Engineer: The site on this maize SIAH-type domain-containing protein mixes greasy side chains, charged groups and exposed backbone. How does a 68-residue minibinder cover the greasy parts while satisfying the polar ones?

Target: MFKSNGCYDAISYLEKVTHEETCQRAPYKCPVDGCAYSGLRLGYHVAQDHGHDDDGLASVVFIYGKAVATVRKDEPFRVLLQRNTERVFLLLNGHDLLQGRSLSLLCLGPRFQDGVEVELKYKMEVSGGAPGALTLSASGTIPFARRLDGFQAKGFLFVPDAYWGSAGSISVTVRIYV

Starting binder: GLSPKEIAKKIIDEVIDDLERQGGEVDESKLRKVFEKHVKKYPNLSKAQKKKIFNKLLRMLGLPLSNN

Predicted complex (target, then binder):
């Protein structure tokens, strides 16, 4: 698979699994349901091919490093786009047994820029709509992956059920720092 | 000429670029002012087409959908 995008290393099966995870030329898989795209220009692909009309992936965009997403309780993730980049950010809405949901971030895209590993720091905030509700926040470093499938977040912001309101959605503000 | 799909993408890019140049917080009022400025360069768009583009911008910027 990753050989189709210019990675021609001759490697053993075990080395192939490790190489696929670390090779800068290995492809990134589109997270959109029903999409077969796998390639090196995921951000460009999503912007061109999934930004059309009222498809469910009408992506949220970063403006000055800030994105504001409305997340429904039943949505598994939202796509956040930094325009004119190869990266796609996912705001993950994980299943939770603690009467709430776990929000986390994932970057599908290159972890290197001009030969230097990139560290993406973030702050995520959820404001309660009810009187007296606290602002919930988390800060950290965004992990990188090549695909959403099988990814397990280690860090998250827990959002109790009470924050979701009668509409079943919340507003999440994400800021990214380079 | 440009297809309706291509026009929509062009308007969206122009609006987001304009918002980035202005900076600051984005609310629906600011979005509508910027949207009307750019959409009038495309006089052949129907009312329904304009509403569709505006609603897409609302979703992209995390703003509530308008019922107008």

Analyst: Initially, binder helix 1 lies against target V61, I63 and R83, while helix 3 and the following loop hydrogen-bond to target backbone. All structures and binding effects here are model predictions, and experiments might disagree. Each candidate is compared with the template, the best design so far.

Engineer: Is the binder's E20K, K56L variant going to bind worse?

Analyst: Yes, it is predicted to. E20 in helix 1 touches target I63, hydrogen-bonds to Y64 and pairs with R83, while K56 in helix 3 bonds to target G51's backbone. The candidate has no reliable placement. Charge reversal near R83 or leucine's inability to donate that bond could be responsible.

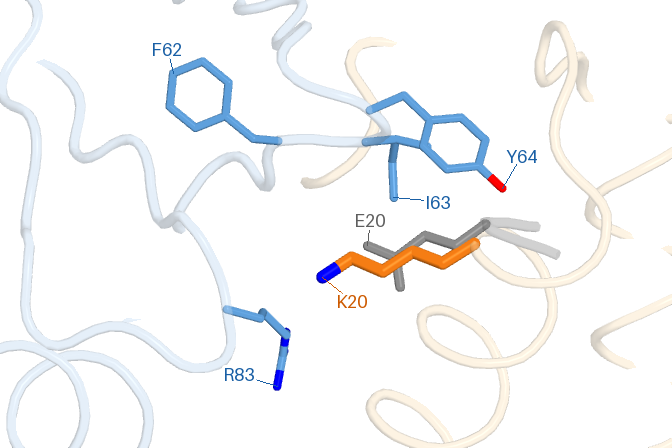
E20K near target I63, Y64 and R83, with the old side chain gray, the new one orange and target residues blue. Dashes in these pictures mark polar contacts in a single prediction; only those that persist from model to model count as bonds in the text.

Engineer: I'm worried I16S with K52I might wreck binding. Should I be?

Analyst: Yes, predicted binding worsens sharply. I16 in helix 1 rests on target V61 and R83, whereas K52 in helix 3 only grazes target D54. The new binding geometry is uncertain. Serine may be too small and polar here, though neither substitution is isolated.

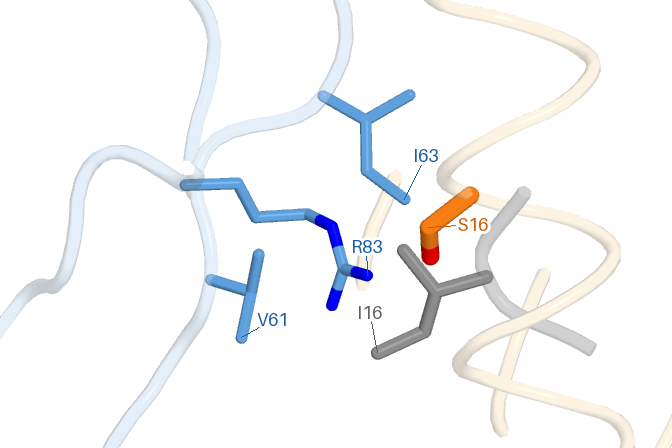
I16S with target V61, I63 and R83.

Engineer: Is I16R with E25G enhancing, neutral or detrimental?

Analyst: Strongly detrimental in the prediction, with no dependable pose. Arginine would put positive charge beside target R83, and glycine cannot keep the salt bridge from loop residue E25 to target K66. Either could hurt.

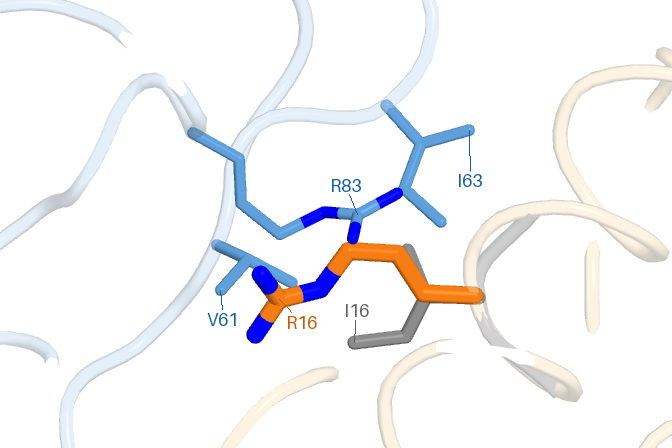
I16R laid onto the template's pose, near target V61, I63 and R83.

Engineer: Would you expect M60K with G62N to destabilise the complex?

Analyst: No, stability likely stays about the same. In helix 3, K60 keeps methionine's backbone bond to target V61 and reaches G51, but stops packing against V61. In the loop, N62 trades glycine's backbone bond to target V68 for packing against V68 and A69 and hydrogen bonds to T70. Binder E20 gains a bond to Y64's backbone but loses R83, and K56 loses G51. Gains and losses may cancel, so the template stands.

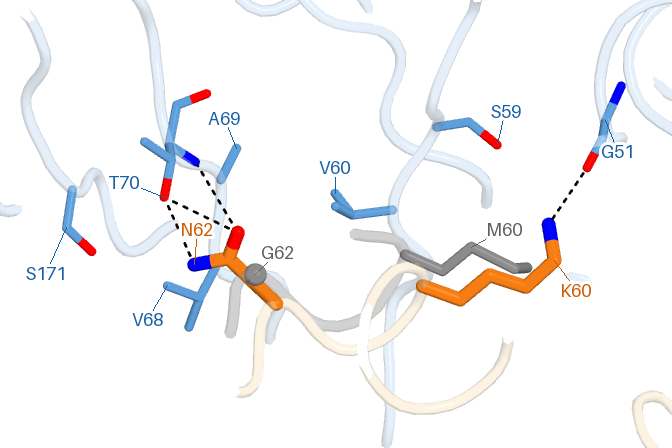
M60K and G62N with target G51, V68, A69 and T70.

Engineer: Will K52E with R59Y bind worse?

Analyst: Yes, the model says so. Both helix 3 residues originally just brush the target. E52 makes no lasting contact, while Y59 lies against target L57 and R78 and hydrogen-bonds to R78. However, binder K56 loses G51 and M60 stops packing on V61, which may outweigh the additions.

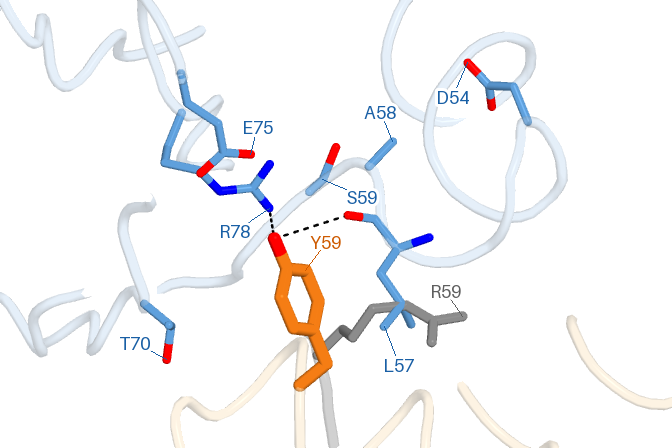
R59Y with target D54, L57 and R78.

Engineer: Should I worry about I16E with K56H?

Analyst: Yes, binding is predicted to worsen, and the model cannot settle on a placement. Glutamate would bring charge against target V61, and histidine may not reach G51 as lysine does.

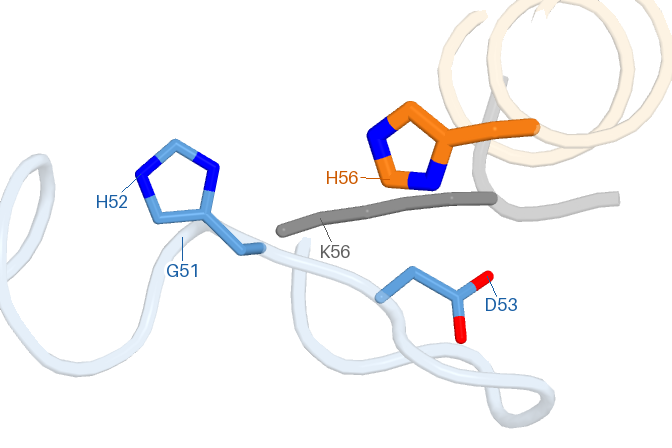
K56H with target G51, H52 and D53.

Engineer: How would you classify D13N with L19M?

Analyst: Neutral for predicted affinity. In helix 1, D13's salt bridge to target R83 gives way to glancing contact with H52 and R83. M19, like leucine, hardly meets target I63. Binder I12 now touches H52 and V26 touches I63, perhaps compensating. Neither substitution is kept.

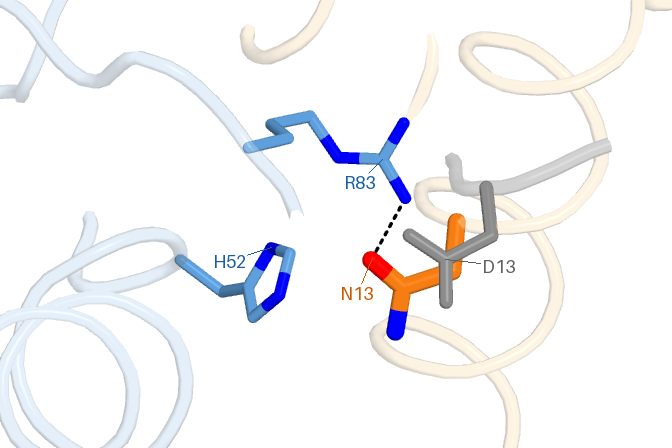
D13N with target H52 and R83.

Engineer: Would D17Y with R59F destabilise the complex?

Analyst: Yes, likely by a lot, and no trustworthy pose emerges. D17 in helix 1 pairs with target R83, which uncharged tyrosine cannot do in the same way. R59 only skims target D54, A58 and V60, but both candidates with a ring there fare worse, so it may share the blame.

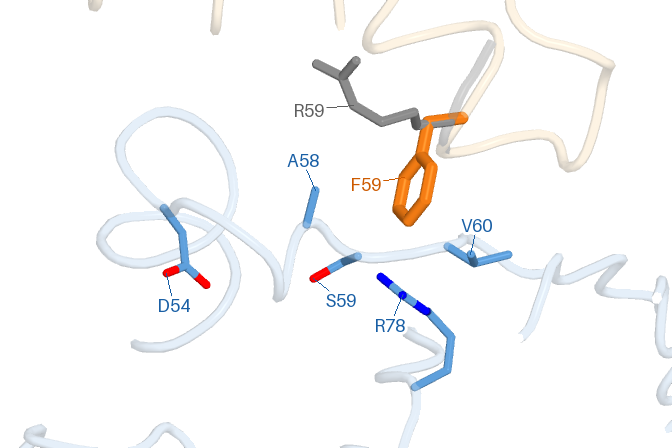
R59F with target D54, A58 and V60.

Engineer: Is I16D with K56Y going to bind worse?

Analyst: Yes, far worse by prediction, with its placement unresolved. Aspartate offers target V61 little nonpolar surface, and tyrosine replaces the amine that bonds to G51. Having R83 nearby seems insufficient to make an acid suit position 16, although both acids come with changes at 56.

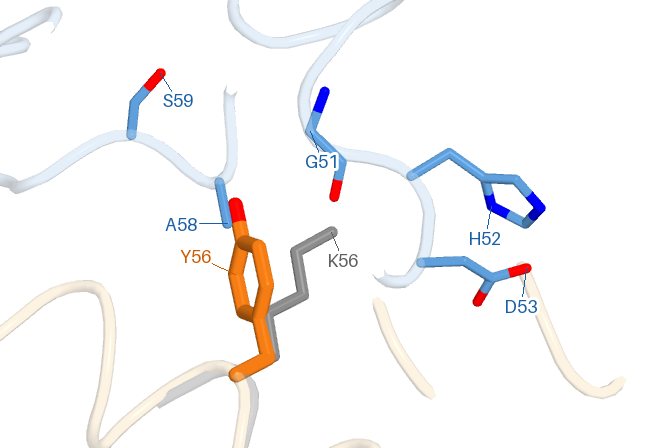
K56Y laid onto the template's pose, near target G51, H52 and D53.

Engineer: Might M60L with G62N wreck binding?

Analyst: No, it should enhance it. L60 keeps both the backbone bond and the packing with target V61. N62 again meets V68, A69 and T70, and binder E20 gains the bond to Y64's backbone. This differs from the M60K, G62N candidate only at 60, so leucine outperforms lysine there, probably by covering V61. N62's own contribution is not isolated. This becomes the template.

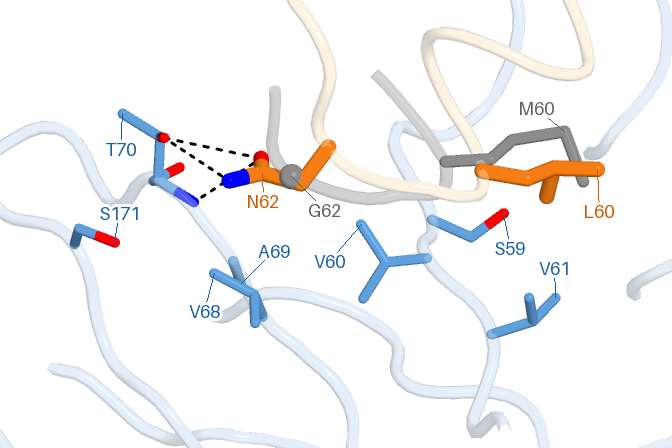
G62N and M60L with target V61, V68, A69 and T70.

Engineer: Enhancing, neutral or detrimental: D13N with I16L?

Analyst: Enhancing, as modelled. N13 replaces the salt bridge to target R83 with a hydrogen bond. In the current template I16 touches target I63 and R83, and L16 reaches V61 as well. Leucine's different branching may fit better, and the earlier D13N candidate was neutral, but the pair shares the credit. Both are carried forward.

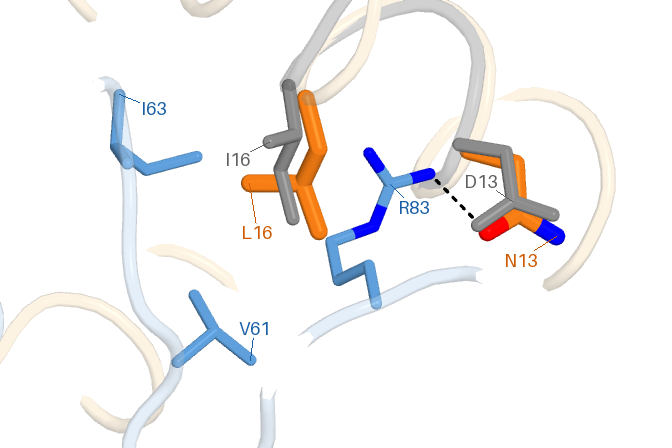
I16L and D13N with target V61, I63 and R83.

Engineer: Would you expect E20D with L61Q to destabilise the complex?

Analyst: Yes, it is likely much less stable. The shorter D20 keeps the bond to target Y64's backbone and gains a salt bridge to R83, but leaves I63. In helix 3, Q61 trades leucine's contact with I63 for a bond to target V61's backbone. Binder L19 moves against I63, yet the new contacts apparently cannot repay the lost nonpolar cover.

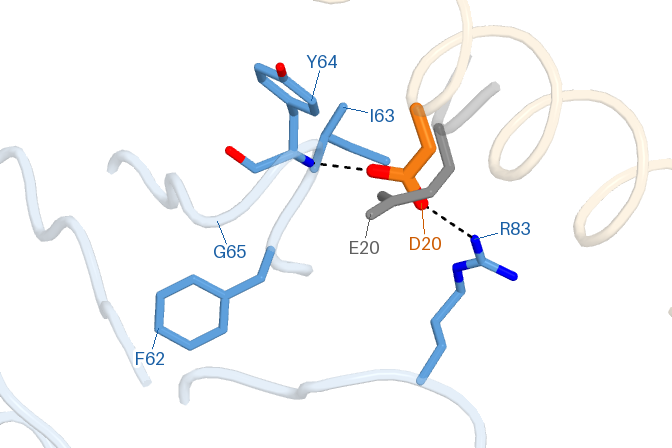
E20D with target I63, Y64 and R83.

Engineer: Will L16W with L60A bind worse?

Analyst: Yes, predicted binding is far worse. W16 touches the same target residues as leucine, but binder N13 loses its bond to R83. A60 keeps the backbone bond to target V61 without packing against it. Tryptophan may be too bulky, alanine too small, or both.

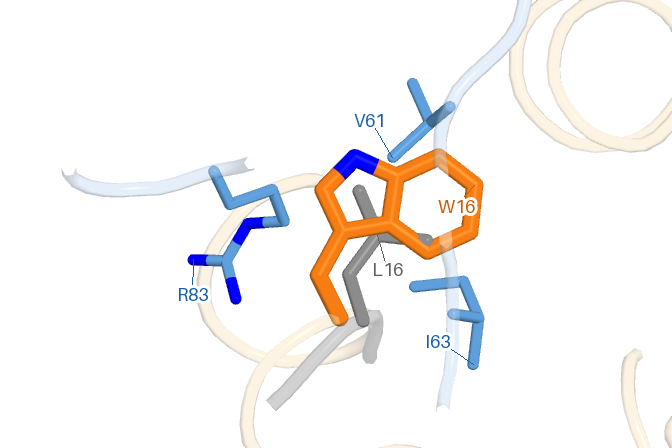
L16W with target V61, I63 and R83.

Engineer: Should I be worried about E25D with F54L?

Analyst: No, binding is expected to improve. D25 pairs with target K66 and R175, just as E25 does in the template. Position 54 in helix 3 has no steady target contact either way, so the substituted residues' contacts don't explain the gain. A new salt bridge from binder R59 to target D53 may contribute. This becomes the template.

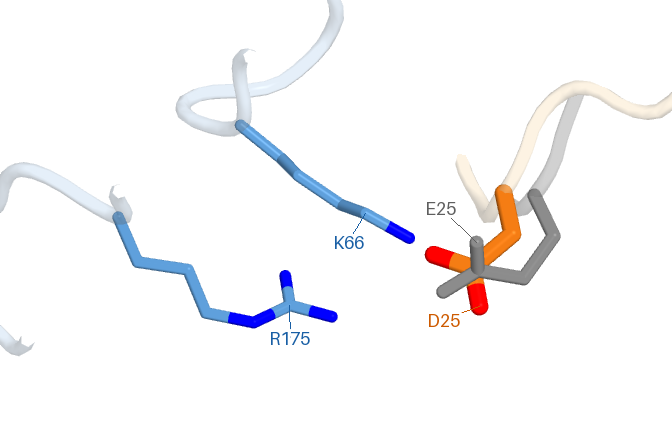
E25D with target K66 and R175.

Engineer: How do you classify L16F with L60M?

Analyst: Detrimental to predicted affinity, so the template stays. F16 still meets target V61, I63 and R83, and M60 retains both interactions with V61. Unchanged partners leave the decline unexplained, though leucine's shape may fit better at either position.

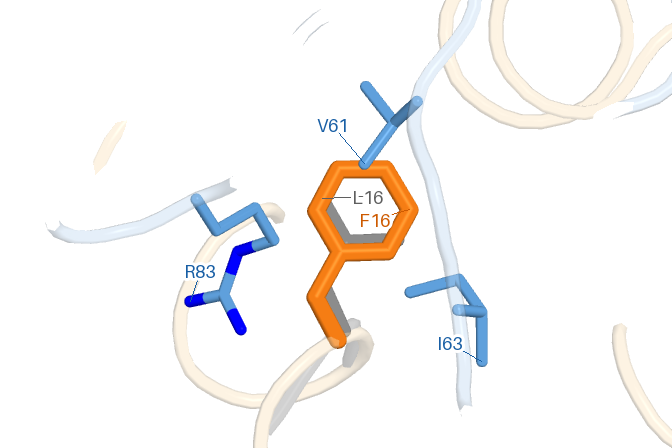
L16F with target V61, I63 and R83.

Engineer: Which design is best overall?

Analyst: The one carrying D13N, I16L, E25D, F54L, M60L and G62N. It is predicted to bind far better than the start, with a confidently modelled interface.

Final binder: GLSPKEIAKKIINEVLDDLERQGGDVDESKLRKVFEKHVKKYPNLSKAQKKKILNKLLRLLNLPLSNN

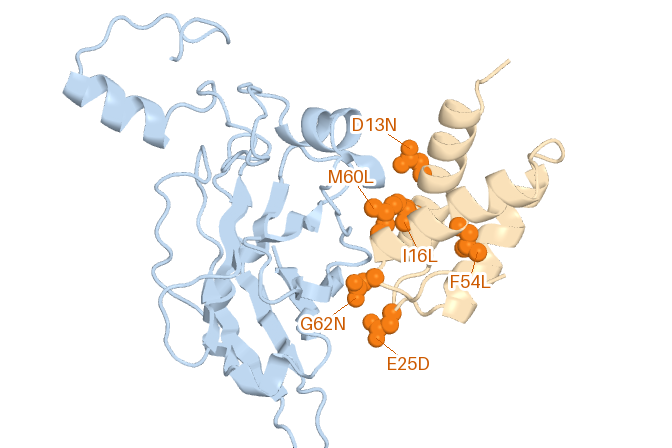
The final complex, with the target pale blue, the binder pale orange and side chains that differ from the start as orange spheres.

Engineer: What does this target want from a binder?

Analyst: The predictions favor medium-sized aliphatic side chains over target V61 and I63: leucine at binder 16 and 60, with 60 also bonding backbone to backbone. Glutamate at 20 spans I63 and Y64's backbone, and asparagine at 62 meets V68, A69 and T70. Around them, binder N13 and D17 engage R83, D25 pairs with K66 and R175, K56 and R59 pair with D53, and K56 also bonds to G51.

They disfavor polar, charged or aromatic residues at 16, alanine or lysine in place of L60, and replacing D17, E20, K56 or R59. L61 also seems worth keeping, though it is not among the final design's main contacts. Because substitutions come in pairs, most of these preferences are inferences, but added polar contacts appear a poor trade for nonpolar cover of V61 and I63.